Mutating a minibinder against a bacterial anti-sigma factor antagonist

The target is a bacterial anti-sigma factor antagonist.

Target sequence: MSTQPKRRGLEVEDHGEITVVNFIDKKILDEQSIQKIGEDLFSLVDELGRKKILINFSNVEYLSSAALGKFITLNKKVNASGGKLVMCNINDDIFEVFEITKLNKLFNILKDEQTGLQAF

Starting binder sequence: QEDDEELRRLLRRILELFKKNEEFREEGGKDYDDVIDLLEEVANDEEIDADALAQVYLKLFIVEDEAEGVEEGEEIRELADKFLEILKRFRRRQ

Computed backbone of the complex, before any changes:
């Protein structure tokens, strides 16, 4: 079994072929944290070849524009690899941001983890 | 009205930053061409088109990520935060 680097900003779990990503920090705001989270997310596709990724936002209260940018790039990478990206548990304040930027039309957003897992 | 003018100033500054460093064009290719065209259209239109603004927001991060490490990218990311806050205020007035 290969060693996984510590993902202090996220936790990664496997549900069969689906990779579930959870965030440890409630606020994804500072530049260093955002870069680290981006690198860890991109490695799921680029290094680990994961095709089915569910991102669970249940613990996330705040996102900056730079954090949104990382999810946009991740979506592009996942789609280019033939995979599927799904998001769930986005709170109302964050969902408002998705609506005004039209990211709600780009991403596959579902209510909760159970529904998200069924979308694959 | 005042949010519209502030937004246009931000979009024109972002456009200026993208044009200032040719690495954005060289690394971004078609995505760069698309964002420049869209920025010019939106910054100069008489009415703010929310769908066009969303496309600007999406494409600027794609180009910025493609030209990773370009100095102007940091200012573009900061202006994108201001962009988003203005859009939040604009939407809440609707």
């Amino acid at each position: 079994m290969s060693t996984q680097p510590k993902r202090r900003g996220l936790e990664v779990e496997d549900h069969g072929e689906i990779t579930v990503v959870n965030f440890i920090d409630k606020k994804i705001l500072d530049e260093q944290s955002i870069q680290k989270i981006g690198e860890d997310l991109f490695s799921l596709v680029d290094e680990l070849g994961r095709k089915k990724i569910l991102i669970n936002f249940s613990n996330v209260e705040y996102l900056s524009s730079a954090a949104l940018g990382k999810f946009i790039t991740l979506n592009k990478k996942v789609n280019a690899s033939g995979g599927k990206l799904v998001m769930c548990n986005i709170n109302d304040d964050i969902f408002e941001v998705f609506e005004i930027t039209k990211l709600n039309k780009l991403f596959n957003i579902l209510k909760d983890e159970q529904t998200g897992l069924q979308a694959f | 009205q005042e949010d519209d003018e502030e937004l246009r100033r931000l979009l024109r500054r972002i456009l200026e930053l993208f044009k200032k460093n040719e690495e954005f064009r060289e690394e971004g290719g078609k995505d760069y061409d698309d964002v420049i065209d869209l920025l010019e259209e939106v910054a100069n239109d008489e009415e703010i088109d929310a769908d066009a603004l969303a496309q600007v927001y999406l494409k600027l991060f794609i180009v910025e990520d493609e030209a990773e490490g370009v100095e102007e990218g940091e200012e573009i990311r900061e202006l994108a935060d201001k962009f988003l806050e203005i859009l939040k205020r604009f939407r809440r007035r609707q």

All structures here are predicted, and the binding outcomes are computed from their interfaces rather than measured.

1. Q: I need a binder at least as good as the starting design. Does the variant with D65E and R91H clear that bar? A: Yes, it is predicted to surpass it, and it becomes the running best. In binder helix 4, Glu65 keeps the salt bridge to target Lys70 and lies against Lys70 and Thr73, whereas Asp65 hydrogen-bonds to that threonine. In helix 5, His91 touches target Ile100, as the arginine does. Glutamate's longer reach may help, but this trial cannot separate the mutations.

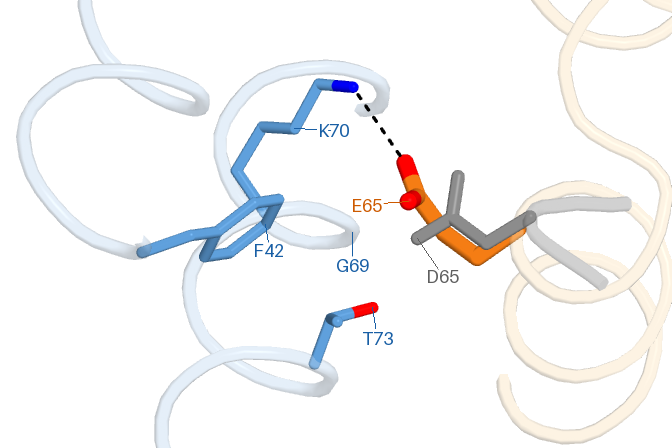
D65E is shown near target Gly69, Lys70 and Thr73, with the old side chain gray, the new one orange and target residues blue. Here and below, any dashes link polar atoms that lie close in one sampled model; only those that persist from model to model count as bonds in the text.

2. Q: True or false: L87F with K88I would cost the binder some of its binding. A: False; predicted binding is retained, and the running best is unchanged. Both helix 5 positions still touch target Ile100, and the larger Phe87 also reaches target Thr101. Elsewhere, binder Glu68 loses its hydrogen bond to target Gln35 and sits near the like-charged target Glu39, which may offset the added contact.

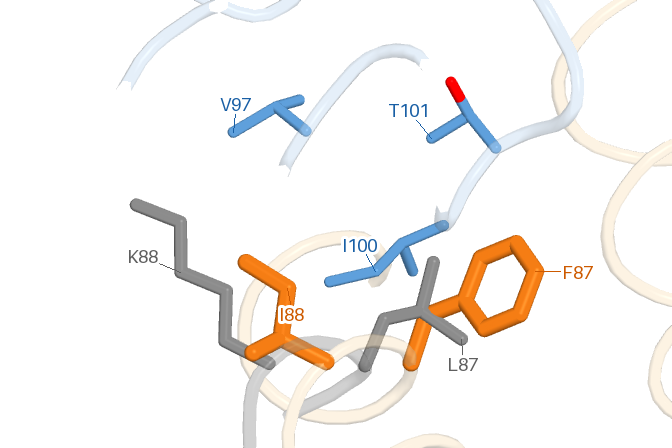
L87F and K88I are shown with target Val97, Ile100 and Thr101.

3. Q: Does L58Y with E71S cost us anything in binding? A: No cost; modelled binding holds, but neither mutation is kept. In binder helix 4, Tyr58 preserves leucine's contact with target Ile72 and extends to Leu106, without evident benefit. Binder position 71 lies in a loop and makes no lasting contact with the target as either glutamate or serine.

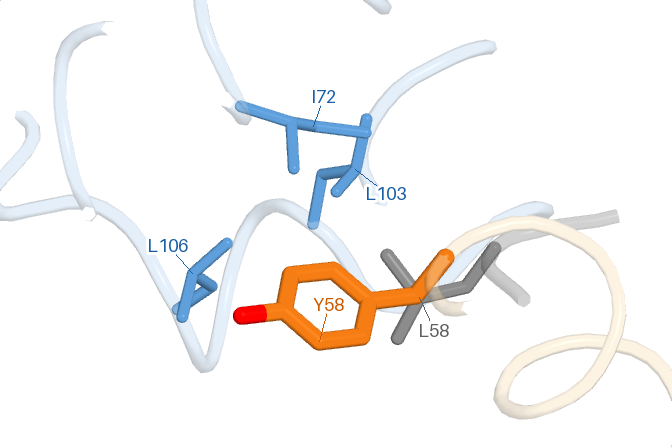
L58Y is shown with target Ile72, Leu103 and Leu106.

4. Q: Is the variant with L58Y alone at least as good as the running best? A: Yes, it is predicted to match it, so the running best stays. Binder Tyr58 again adds target Leu106 to the existing Ile72 contact. This hydrophobic patch appears to have room for an aromatic ring, though extra contact need not mean a better design.

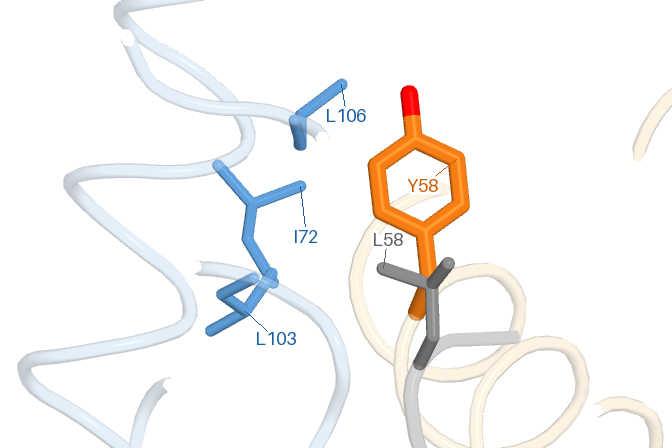
L58Y appears beside target Ile72, Leu103 and Leu106.

5. Q: True or false: Y57H would cost the binder some of its binding. A: True, binding is predicted to weaken, and the mutation is dropped. Tyr57, in binder helix 4, hydrogen-bonds to target Ser65 and rests against Ser65, Leu68 and Thr101. Histidine retains only the Thr101 contact. Its smaller, more polar ring probably cannot span this surface to reach the serine.

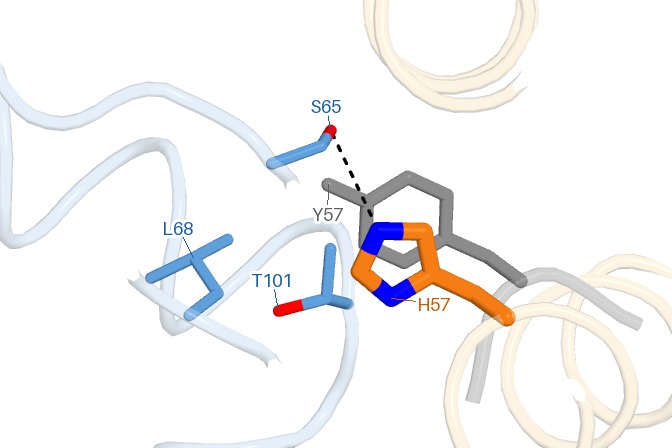
Y57H is shown with target Ser65, Leu68 and Thr101.

6. Q: Does L84F with K88R cost us anything in binding? A: Yes, the predicted loss is large, and both are discarded. In helix 5 of the running best, Leu84 meets target Val97 and Lys88 lies along target Ile100. The variant cannot be placed reliably on the target, so its contacts are unknown. A rigid phenyl ring may crowd the leucine's site, but the arginine could also contribute.

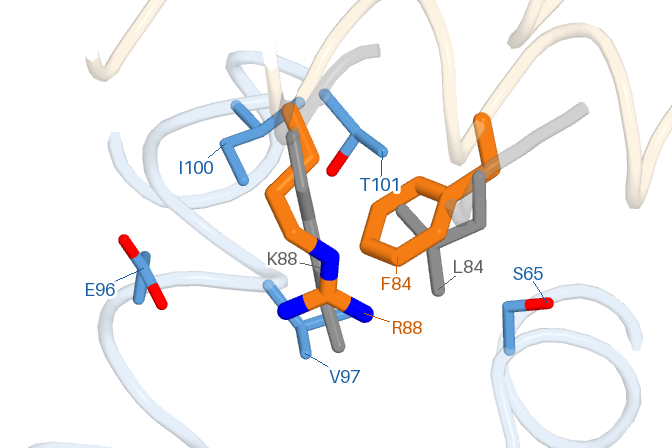
L84F and K88R are shown with target Ser65, Glu96, Val97, Ile100 and Thr101.

7. Q: I need to equal or beat the running best. Does E68H with K88F clear that bar? A: Yes, it matches it in the prediction, though neither mutation is carried forward. In a binder loop, His68 gives up glutamate's hydrogen bond to target Gln35 and only grazes that residue. Binder Phe88 covers target Glu96 and Val97 as well as Ile100. A polar loss and a packing gain may cancel, or both may matter little.

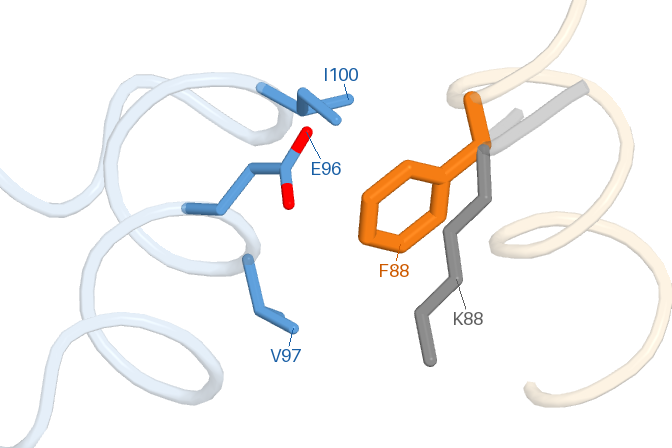
K88F is shown with target Glu96, Val97 and Ile100.

8. Q: True or false: D51A with Y57Q would cost the binder some of its binding. A: True, predicted binding falls sharply, and the running best stands. Alanine cannot form the salt bridge that Asp51, in binder helix 4, makes with target Lys102. Glutamine removes the ring that lies against target Ser65, Leu68 and Thr101. No dependable bound arrangement emerges, perhaps because neighboring anchors are weakened together.

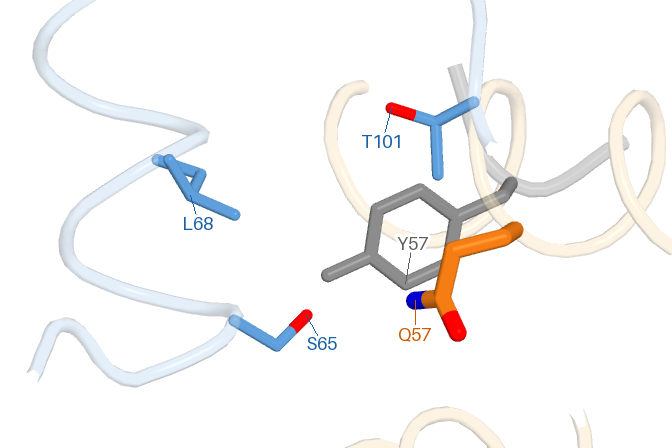
Y57Q is shown with target Ser65, Leu68 and Thr101.

9. Q: Does E66W with L84F cost us anything in binding? A: Yes, a great deal by the computed result, and neither is kept. Tryptophan removes the helix 4 charge that pairs with target Lys76, while phenylalanine enlarges the side chain facing target Val97. The modelled complex is too uncertain to show new contacts. L84F is shared with trial 6, which casts suspicion on bulk at binder position 84 without isolating it.

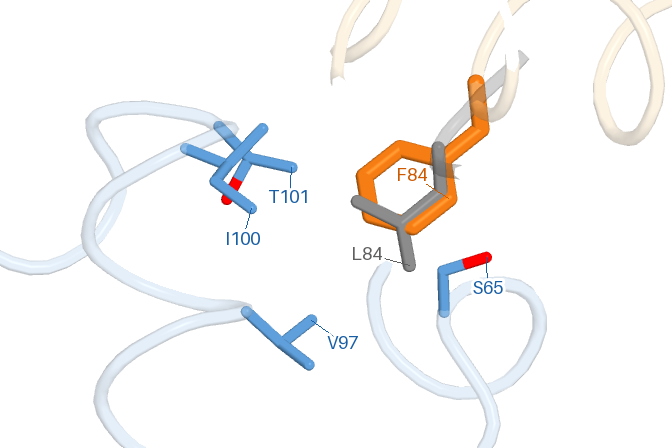
L84F is shown with target Ser65, Val97, Ile100 and Thr101.

10. Q: Does the L87Y variant come up to the level of the running best? A: No, it is predicted to fall far short and is set aside. Binder Leu87 sits against target Ile100, but the tyrosine variant has no trustworthy placement. Phenylalanine is tolerated here in trial 2, albeit alongside K88I, so size alone seems an unlikely cause. Tyrosine's hydroxyl may lack room or a hydrogen-bond partner.

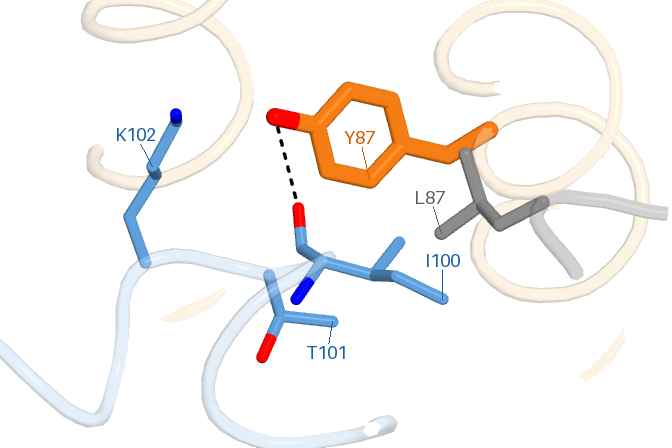
L87Y is shown with target Ile100, Thr101 and Lys102.

11. Q: True or false: Y57Q alone would cost the binder some of its binding. A: True, modelled binding drops, and the tyrosine stays. Binder Gln57 keeps target Thr101 but loses Ser65 and Leu68. Binder Phe61 leaves target Gly69 for Leu68, Thr101 and Leu103, possibly filling the vacated space. Binder Leu58 also loses target Ile72, and binder Asp81 loses a hydrogen bond to target Ser65. The setback is milder than in trial 8, suggesting that D51A adds to the damage there.

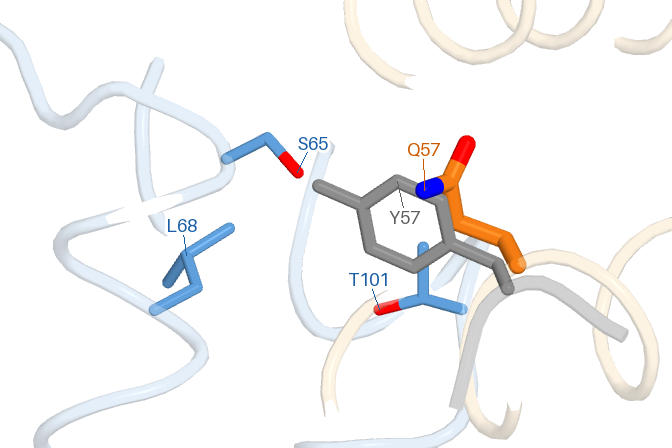
Y57Q appears beside target Ser65, Leu68 and Thr101.

12. Q: Does R77I with A80Y cost us anything in binding? A: Yes, a loss of binding is predicted, and both are dropped. In binder helix 5, Arg77 forms a salt bridge with target Glu31, and the Ala80 backbone hydrogen-bonds to target Ser65. Neither replacement engages the target consistently, and binder Asp81 loses its bond to the Ser65 backbone. New contacts from binder Leu58 to target Leu103 and binder Glu65 to target Gly69 apparently cannot compensate. The missing charge, the added bulk or both could be responsible.

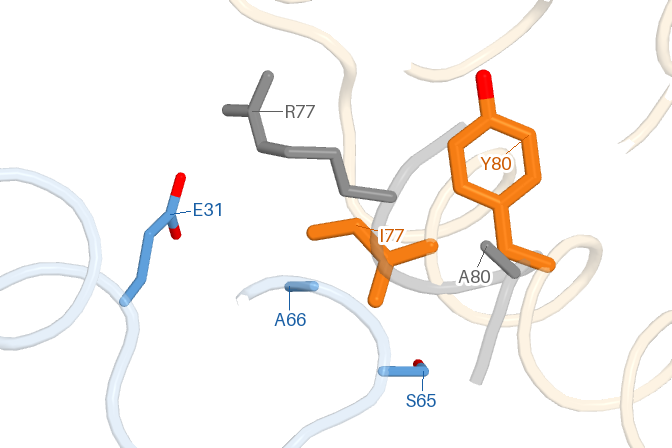
R77I and A80Y are shown with target Glu31, Ser65 and Ala66.

13. Q: I need a binder at least as good as the running best. Does the F61L variant clear that bar? A: Yes, it is predicted to surpass it by a wide margin and becomes the running best. In binder helix 4, Phe61 touches target Ser65 and Gly69, whereas Leu61 touches Ser65 and Ile72. Binder Arg77 also settles against target Glu31. The smaller, branched side chain probably fits this helical surface better, gaining a hydrophobic partner and letting the binder sit more snugly.

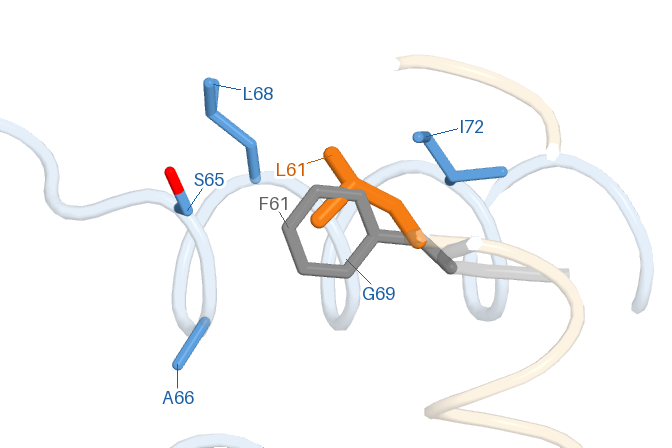
F61L is shown with target Ser65, Leu68, Gly69 and Ile72.

14. Q: True or false: E65N would cost the binder some of its binding. A: True, binding is expected to weaken, so the glutamate stays. Binder Glu65 lies over target Gly69 and Lys70, forms a salt bridge with Lys70 and hydrogen-bonds to Thr73. Asparagine hydrogen-bonds to Lys70 and Thr73 but loses the charge pairing and the packing. A short, neutral amide seems a poor substitute beside this lysine.

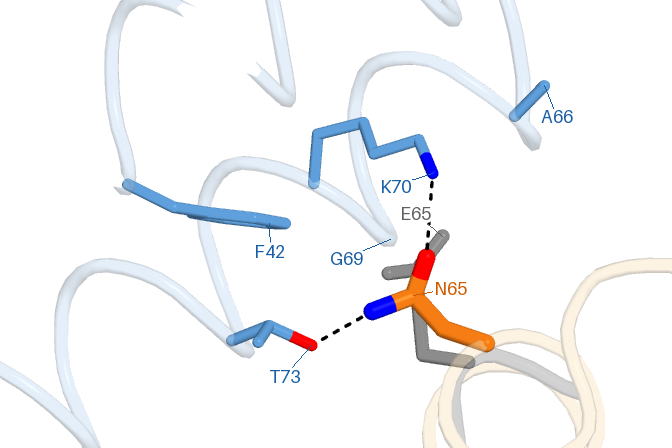
E65N is shown with target Gly69, Lys70 and Thr73.

15. Q: Does I62E with L84T cost us anything in binding? A: Yes, the computed loss is large, and neither is kept. In binder helix 4, Ile62 only brushes target Ile72 and Lys76, while Glu62 gains a salt bridge to that lysine. Binder Thr84 still touches target Val97. Binder Leu58 gains target Leu103 and binder Glu64 engages target Ser65, but binder Tyr57 and Ala80 lose their hydrogen bonds to that serine. Disturbing this network may outweigh the gains, though it is unclear which mutation does so.

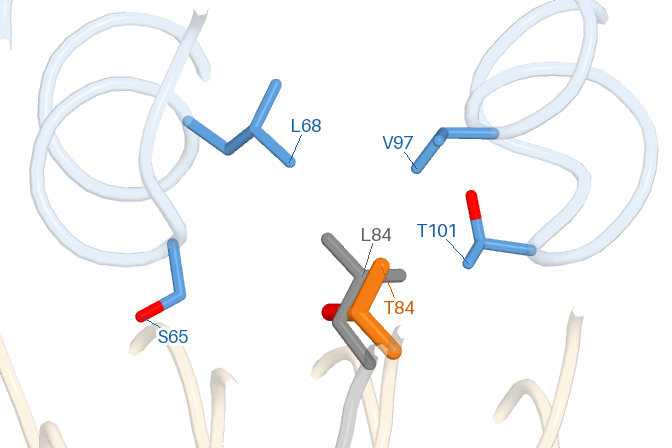
L84T is shown with target Ser65, Leu68, Val97 and Thr101.

16. Q: Is the variant with L58Y and E64M at least as good as the running best? A: Yes, it surpasses it in predicted binding, and both mutations are carried forward. Binder Tyr58 adds target Leu103 to the Ile72 contact. In the same helix, Met64 rests against target Ser65, whereas Glu64 has no stable partner, and binder Leu61 gains target Leu68. L58Y alone is neutral in trial 4, which hints at the flexible, nonpolar methionine, but tyrosine may behave differently now that its neighbor is Leu61.

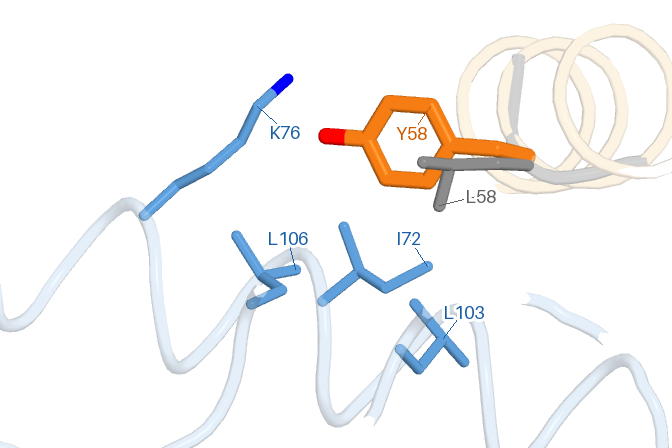
L58Y is shown with target Ile72, Lys76, Leu103 and Leu106.

17. Q: True or false: D81S would cost the binder some of its binding. A: True, predicted binding declines, and the aspartate stays. Asp81, in binder helix 5, hydrogen-bonds to both the backbone and the side chain of target Ser65. Ser81 hardly reaches that residue, and binder Met64 loses contact with it too. A short hydroxyl side chain probably cannot replace the carboxylate's reach and ability to accept hydrogen bonds.

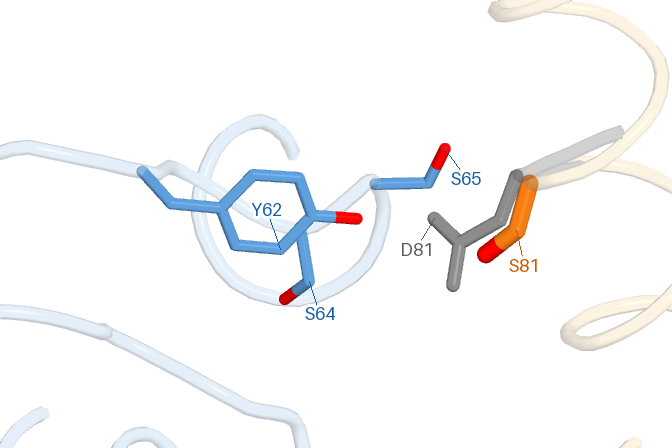
D81S is shown with target Tyr62, Ser64 and Ser65.

18. Q: Does K88V cost us anything in binding? A: No cost; binding holds in the model, and the running best is unchanged. Valine leans on target Ile100 from binder helix 5, just as lysine does. The contact therefore seems to rely on the hydrocarbon part of the side chain, with little need for a positive charge.

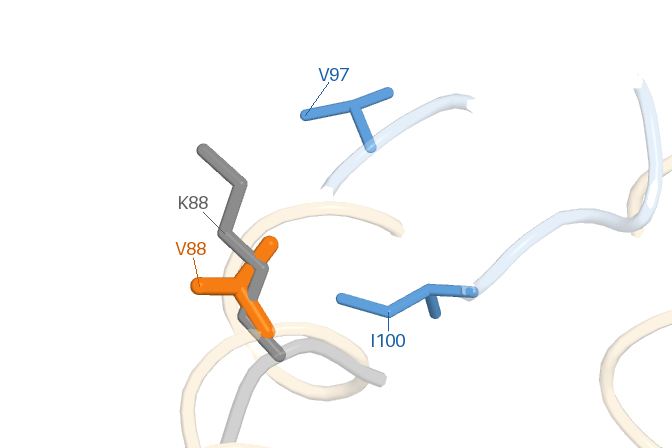
K88V is shown with target Val97 and Ile100.

19. Q: I need a binder no weaker than the running best. Does the N44G variant clear that bar? A: Yes, it is predicted to match it, though it is not adopted. Position 44 lies in binder helix 3, where neither asparagine nor glycine keeps contact with the target. Glycine can destabilize a helix, but no penalty shows in this comparison.

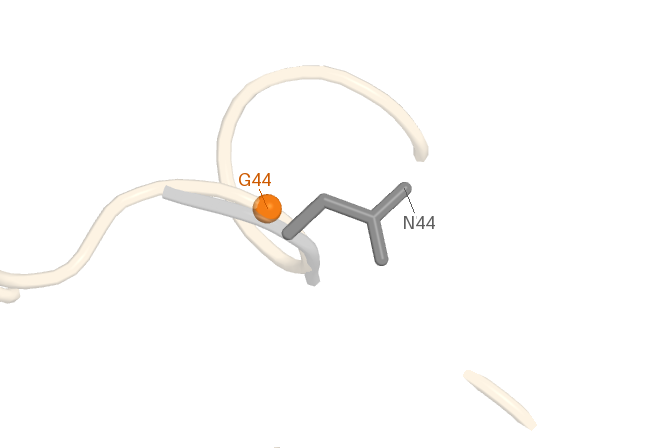
N44G is shown with no target residue close enough to be drawn.

The best design overall comes from trial 16. It carries L58Y, F61L, E64M, D65E and R91H, has a confidently modelled interface, and is predicted to bind far better than the starting design.

Final binder sequence: QEDDEELRRLLRRILELFKKNEEFREEGGKDYDDVIDLLEEVANDEEIDADALAQVYYKLLIVMEEAEGVEEGEEIRELADKFLEILKRFHRRQ

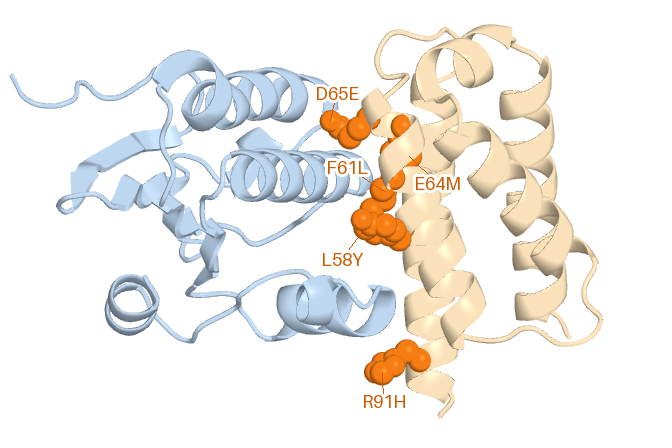
The whole final complex is shown with the target pale blue, the binder pale orange and the side chains that differ from the start as orange spheres.

The predictions favor a binder whose helices 4 and 5 surround target Ser65 with hydrogen bonds and cover the nearby hydrophobic surface. Binder Tyr57, Asp81 and the Ala80 backbone supply those bonds. Leucine at binder position 61, against target Ser65, Leu68 and Ile72, gives the clearest single gain, and binder Tyr58 and Met64 improve on it as a pair. Binder Leu84 and Leu87 cover target Val97 and Ile100, while binder position 88 accepts several side chains with nonpolar surface.

Around this core, the favored design pairs opposite charges: binder Glu65 with target Lys70, binder Asp51 with target Lys102, and binder Arg77 with target Glu31. Of these, only the glutamate is tested by a single mutation.

The predictions argue against histidine or glutamine at binder position 57, short neutral side chains at 65 and 81, and tyrosine at 87. Evidence from paired mutations also cautions against replacing Leu84 with phenylalanine or threonine, or adding bulk at 80 while removing the charge at 77. Above all, they favor preserving the hydrogen bonds to target Ser65, whose loss is not made up in these trials by new contacts elsewhere.